User: The target is the proteinase inhibitor I42 chagasin domain-containing protein from Bacillales.

Target sequence: MQQVGLESNGQMLTLQVQKQLEILLPSNPTTGYMWVEIHKGDMKFFRLDSSDIITDGSIEQYGKGGHQRWLITSISPGQSDILFRYQQPWDDTTIDQTFQLTVVVSV

Starting nanobody, numbered sequentially along the chain: QVQLQESGGGLVQAGGSLRLSCAASGSISYLIFMGWYRQAPGKEREFVATIYSGGGTSYADSVKGRFTISRDNAKNTVYLQMNSLKPEDTAVYYCAVLIRETLWSGRYYIYWGQGTQVTVSS

Modelled complex:
Amino acid sequence: MQQVGLESNGQMLTLQVQKQLEILLPSNPTTGYMWVEIHKGDMKFFRLDSSDIITDGSIEQYGKGGHQRWLITSISPGQSDILFRYQQPWDDTTIDQTFQLTVVVSV
Amino acid sequence: QVQLQESGGGLVQAGGSLRLSCAASGSISYLIFMGWYRQAPGKEREFVATIYSGGGTSYADSVKGRFTISRDNAKNTVYLQMNSLKPEDTAVYYCAVLIRETLWSGRYYIYWGQGTQVTVSS
Repeated sequence: MQQVGLESNGQMLTLQVQKQLEILLPSNPTTGYMWVEIHKGDMKFFRLDSSDIITDGSIEQYGKGGHQRWLITSISPGQSDILFRYQQPWDDTTIDQTFQLTVVVSV
Repeated sequence: QVQLQESGGGLVQAGGSLRLSCAASGSISYLIFMGWYRQAPGKEREFVATIYSGGGTSYADSVKGRFTISRDNAKNTVYLQMNSLKPEDTAVYYCAVLIRETLWSGRYYIYWGQGTQVTVSS
């Protein structure tokens, strides 16, 4: 299983088919902000296995502060961009940060 | 569609307590959180507390240790227990429910209650 965090923003990652990727992004839930997935994602390359919001109560496993976690499995070859925006989820005028990862899936 | 029904606001002396309730009904697809925001006159609406679908909670620094959010999943009802109330807690409190159309893709929708007035006298 490969793991990426905010430091991988703008990078390219290669996976073989049927490999898991964990995306772990810092999130401060006390502000009402969270990472949202851009709806235009092409799901034919990936399956979402889980999506979790990890608060201060779960801090021992993931370090200090809150996080958002996505666990995805590659399912077919190709290339896709994974895009998130850090914002109030209901208000696209509040975008604070973006995260982009280019994922190349190979046999 | 989600409908929200709030109750529990009122007038209380400083140091007192109130418990807010918000019952959510209708089509709740993928619940992200239920929570509370507040707005005092002349100020922007601000975050108070949320409880996420997985049970995790989050609080604004100004209310930590005094307010407790909880949820009854069977009733889709969220509660805010407000203890040690201060005059600066005076505001209209709004219930908020954030849902998503689908698990991975789809839009986020927020639903707001009509608001309940909390007034804390000194």

Reply: All structures and binding changes described here are computed predictions, not measurements.

User: The first step is Y52F+S58D+Y108F. Binder Y52 touches target P29, I53 and T55; S58 touches P29; Y108 meets V36 and P89 and hydrogen-bonds to E37. Would this tighten or loosen the grip?

Reply: Loosen it greatly, the predictions say. No reliable pose emerges. Losing the tyrosine hydroxyls or putting charge beside target P29 could be responsible. The start remains the template, the design each step builds on.

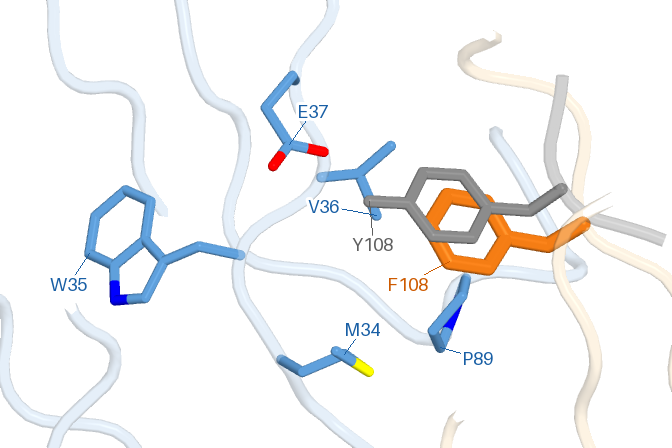
Y108F near target V36, E37 and P89, with the old side chain gray, the new one orange and target residues blue. Only one of the repeated predictions is pictured each time, with dashes for its possible hydrogen bonds; some don't hold up in repeat predictions, and the text doesn't count them.

User: Binder I32, S58 and L103 rest against target M34, P29 and L48, respectively. Is the nanobody improved by I32T+S58T+L103S?

Reply: It appears not; predicted binding worsens sharply, and its placement becomes uncertain. Making two hydrophobic contact residues polar is a plausible cause.

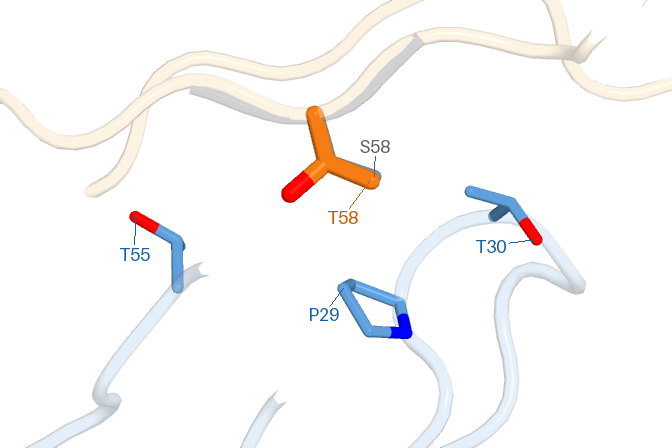
S58T, overlaid on the template's pose, near target P29, T30 and T55.

User: What is the net effect of G106N+Y108F+I110D? G106 has no stable partner, Y108 bonds to target E37, and I110 lies against target W90.

Reply: A large predicted loss, with no dependable pose. Aspartate probably suits W90's ring poorly, and phenylalanine has no hydroxyl to offer E37.

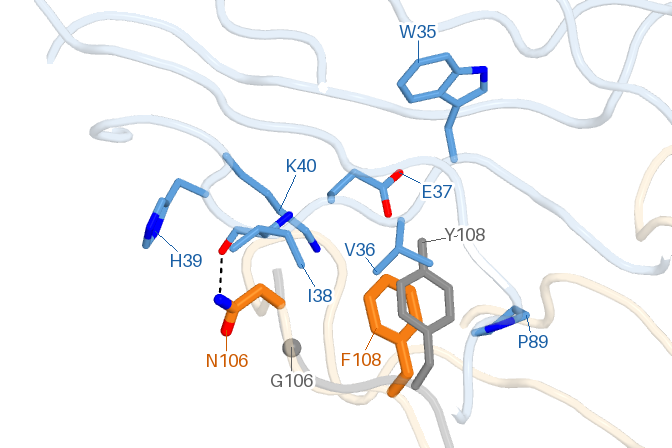
Y108F and G106N near target V36, E37, H39 and P89.

User: Will R100H+W104R+Y108W engage the target more strongly? R100 forms a salt bridge with target E37, Y108's partner too, while W104 nestles among target M43, L48, W70 and I72.

Reply: No, far less strongly in the prediction, and the pose is unresolved. The changes likely sacrifice the salt bridge and push charge into a hydrophobic pocket.

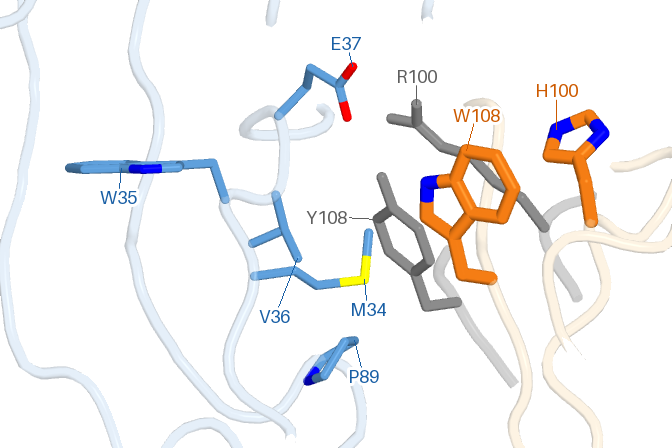
Y108W and R100H, overlaid on the template's pose, near target V36, E37 and P89.

User: Would S58A+I99K+Y108Q tighten or loosen the grip? S58 touches target P29, I99 has no regular contact, and Y108 meets target V36, E37 and P89.

Reply: Tighten it, as modelled, so this becomes the template. In a shifted pose, Q108 touches V36 and hydrogen-bonds to both backbone and side chain of E37. A58 keeps P29, and K99 stays unengaged. Binder F47 gains target P29, while binder Y52 and G56 gain target D52. The added bonding may help, but no change can be credited alone.

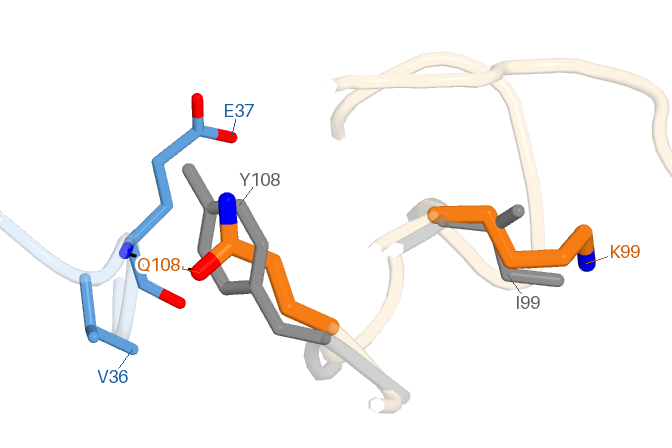
Y108Q and I99K with target V36 and E37, the old binder overlaid on the new pose.

User: I110 leans on target W90. Is the binder improved by I110F?

Reply: It appears so; predicted binding improves, and F110 joins the template. It reaches target P89 as well as W90. This lone change earns the credit, probably because the broader ring covers more of that nonpolar loop.

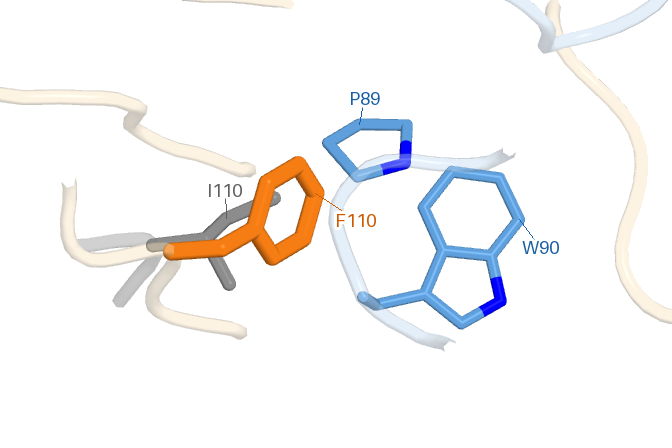
I110F beside target P89 and W90.

User: What is the net effect of Y52L+R100I+W104Y? Y52 touches target D52 and I53, R100 bonds to E37 and S51, and W104 contacts H39, M43, L48 and I72.

Reply: A steep loss in computed binding, leaving no trustworthy pose. Isoleucine cannot form the salt bridge, and tyrosine may underfill the pocket.

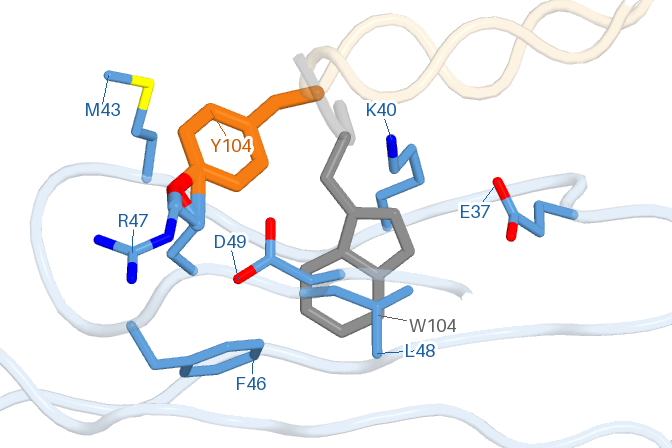
W104Y near target E37, M43, F46 and L48.

User: G54 grazes target S51 and D52, T57's backbone bonds to target T55, and R100 pairs with target E37. Will G54F+T57Q+R100F strengthen engagement?

Reply: No, it is expected to weaken greatly, with no clear placement. Losing arginine's charge or crowding position 54 might explain it.

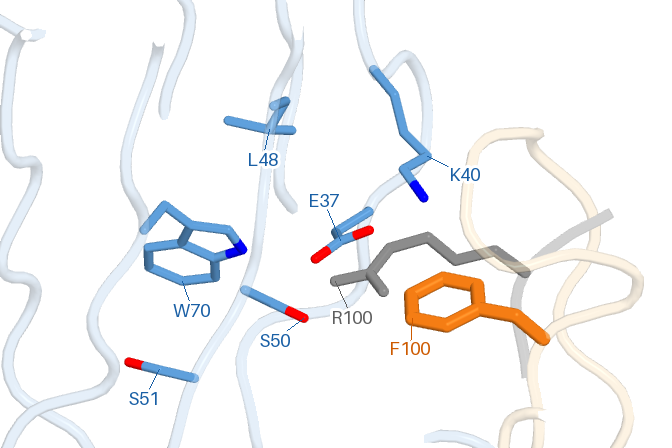
R100F near target E37, K40, S51 and W70.

User: Would G56S+T57I+S105G tighten or loosen the grip? The G56 and T57 backbones bond to target D52 and T55, and S105 touches target M43.

Reply: Tighten it, by prediction, and all three enter the template. S56 touches target I53 and bonds to its backbone, I57 keeps the T55 bond, and G105 bonds backbone to backbone with target G41. Binder R100 and W104 also settle against target E37. Glycine's flexibility may help the loop fit, though its contribution is not isolated.

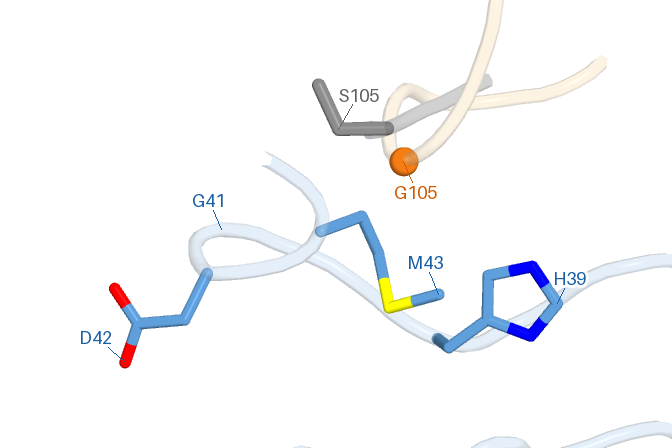
S105G near target H39, G41 and M43.

User: Is the binder improved by G106T+Q108D+F110V? G106 skims target H39, Q108 meets V36 and E37, and F110 covers P89 and W90.

Reply: It appears not; modelled binding worsens drastically, without a credible pose. Aspartate probably repels E37, and valine would cover less of the loop.

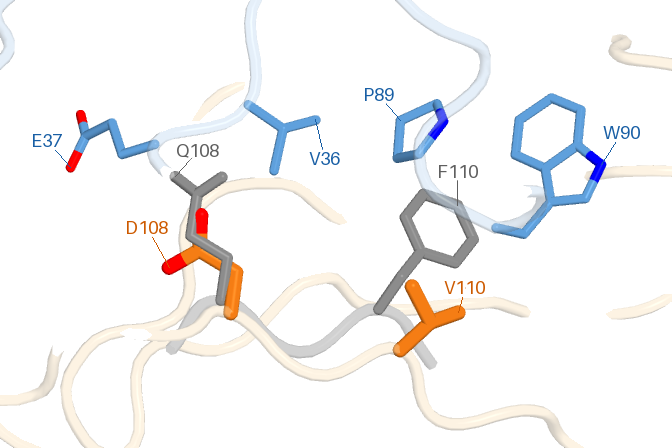
Q108D and F110V near target V36, E37, P89 and W90.

User: Y59 and L103 only brush target T30 and L48, while F110 sits on target P89 and W90. What is the net effect of Y59N+L103F+F110Y?

Reply: A large predicted loss. N59 and Y110 keep those contacts and F103 presses more firmly on L48, but binder G105 loses its bond to target G41. The contacts hardly explain so large a drop.

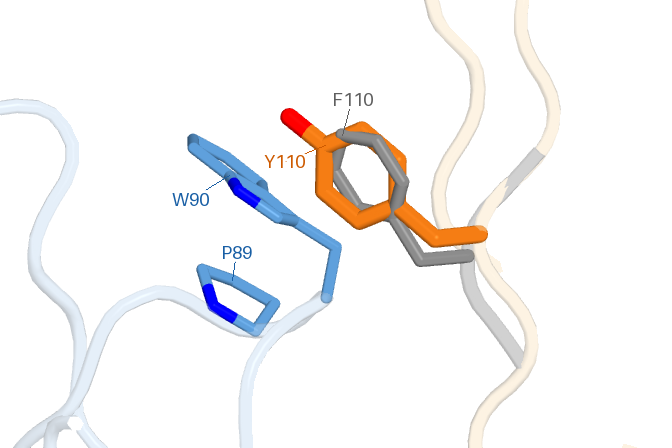
F110Y beside target P89 and W90.

User: Will F33L+R107M+F110Y let the binder engage more strongly? F33 touches target M34, R107 grazes K40, and F110 meets P89 and W90.

Reply: No, less strongly, as computed. L33 and Y110 keep their partners, while M107 has none. Binder W104 gains hydrogen bonds to target E37 and H39, but binder F47 and Y52 lose target P29 and D52. Both variants carrying F110Y lose, hinting that its hydroxyl is unwelcome, though other changes accompany it.

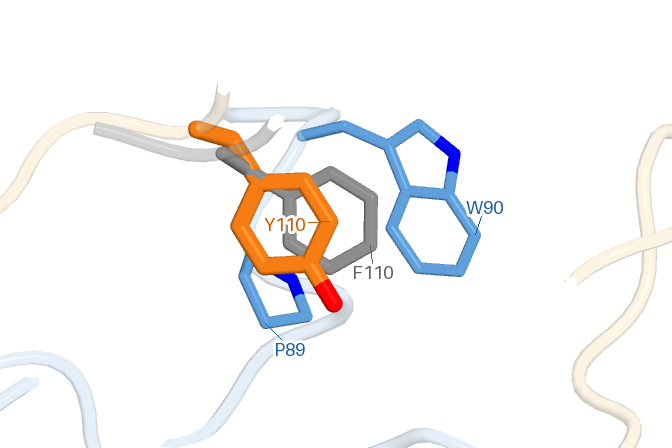
F110Y with target P89 and W90.

User: Would Y52T+Y59G+L98M tighten or loosen the grip? Y52 lies on target D52 and I53, Y59 brushes T30, and L98 touches M34.

Reply: Loosen it markedly, the predictions say. T52 bonds to D52 and keeps I53, G59 stays near T30, and M98 moves to target V36 and P89. Binder G105's bond to target G41 disappears. One new hydrogen bond may not repay that loss and the removal of two rings.

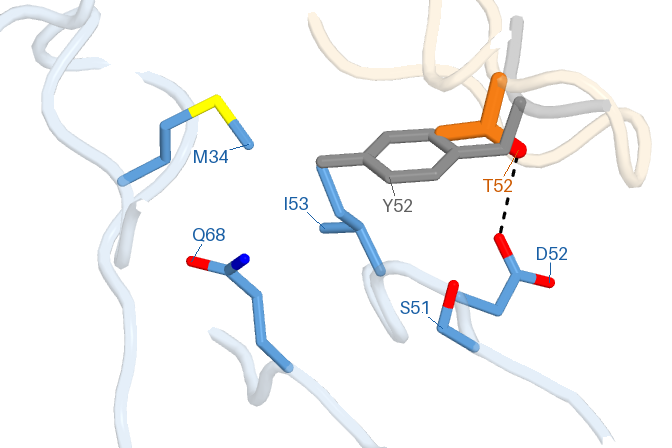
Y52T near target M34, D52 and I53.

User: I57's backbone bonds to target T55, A58 touches P29, and R100 holds E37 and S51. Is the binder improved by I57L+A58V+R100M?

Reply: It appears not; predicted binding is much worse. The pose shifts: V58 adds target I53, L57 disengages, and M100 merely grazes target E37 and K40. Binder W104 also loses target E37, H39 and L48. The missing salt bridge likely contributes.

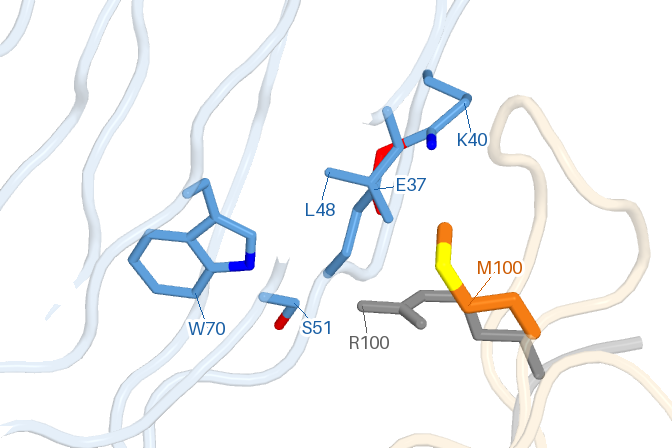
R100M near target E37, K40 and S51.

User: What is the net effect of L103W+G105Q+R107D? L103 and R107 lightly touch target L48 and K40, and G105 bonds to target G41.

Reply: A net loss in modelled binding. W103 still only skims L48, D107 has no stable partner, and Q105 switches to target M43, bonding to its backbone. Binder R100 and W104 sit less snugly against target E37, which may outweigh that new contact.

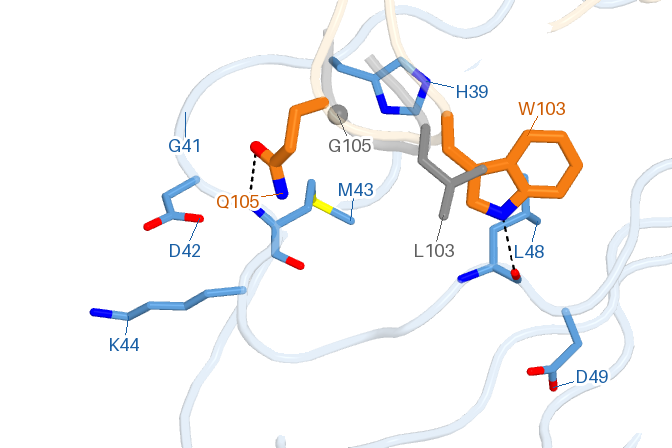
G105Q and L103W near target G41, M43 and L48.

User: Will I57H+L103F+W104L strengthen engagement? I57 bonds to target T55, L103 brushes L48, and W104 contacts E37, H39, M43, L48, W70 and I72.

Reply: No, predicted binding is far weaker. L104 retains only M43 and L48, H57 lets go of T55, F103 adds nothing, and binder G105 loses its bond. Leucine is probably too small for the pocket.

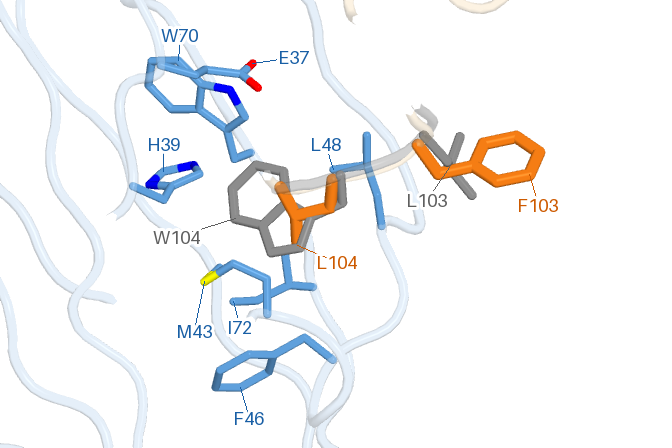
W104L and L103F near target M43, L48, W70 and I72.

User: Would I28L+L98F+Q108Y tighten or loosen the grip? I28 has no regular partner, L98 touches target M34, and Q108 meets target V36 and E37.

Reply: Loosen it substantially, by prediction. L28 stays unengaged, F98 adds target V36 and P89, and Y108 bonds to E37. However, the pose shifts, and binder Y52, R100 and W104 lose close packing with target D52, E37 and W70, respectively. The bulkier rings may gain local contact at the expense of overall fit.

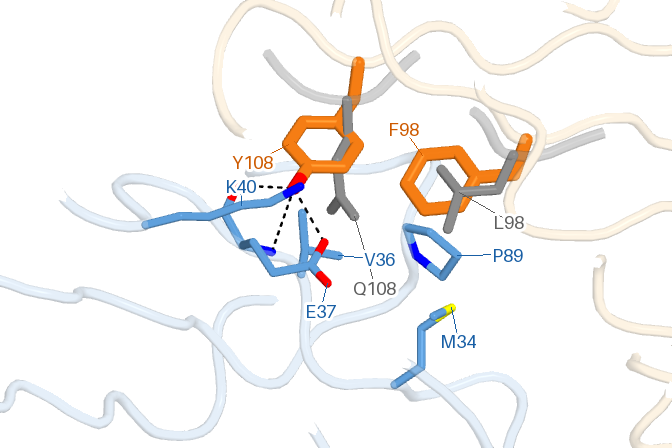
Q108Y and L98F near target M34, V36, E37 and P89.

User: Which design is best overall, and what does this target want?

Reply: The best carries G56S+T57I+S58A+I99K+S105G+Y108Q+I110F. It is predicted to bind far better than the start, with moderate confidence in its interface.

Its sequence: QVQLQESGGGLVQAGGSLRLSCAASGSISYLIFMGWYRQAPGKEREFVATIYSGGSIAYADSVKGRFTISRDNAKNTVYLQMNSLKPEDTAVYYCAVLKRETLWGGRQYFYWGQGTQVTVSS

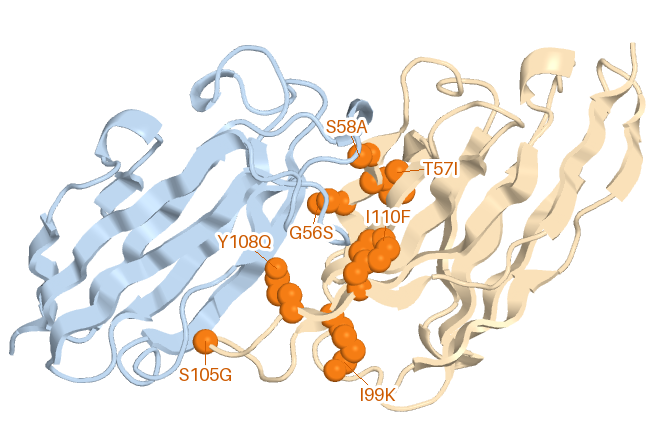
The final complex, with the target pale blue, the binder pale orange and side chains differing from the start as orange spheres.

The predictions favor an interface carried largely by the nanobody's CDR3 loop. Tryptophan at 104 fills the target's M43, L48, W70 and I72 pocket. Positive arginine at 100 and neutral, polar glutamine at 108 hold target E37. Phenylalanine at 110, the only change tested alone, covers target P89 and W90, with binder framework Y37 and W112 also meeting W90.

Around these, they favor glycine at 105 beside target G41, binder F33 and L98 on target M34, and small alanine at 58 on target P29. Binder Y52, S56 and I57 line target D52 to T55 through packing and backbone hydrogen bonds.

Although grouped changes blur individual causes, the predictions argue against removing the charge at 100, shrinking or charging 104, placing aspartate at 58, 108 or 110, and adding bulk that shifts the binder off its existing contacts.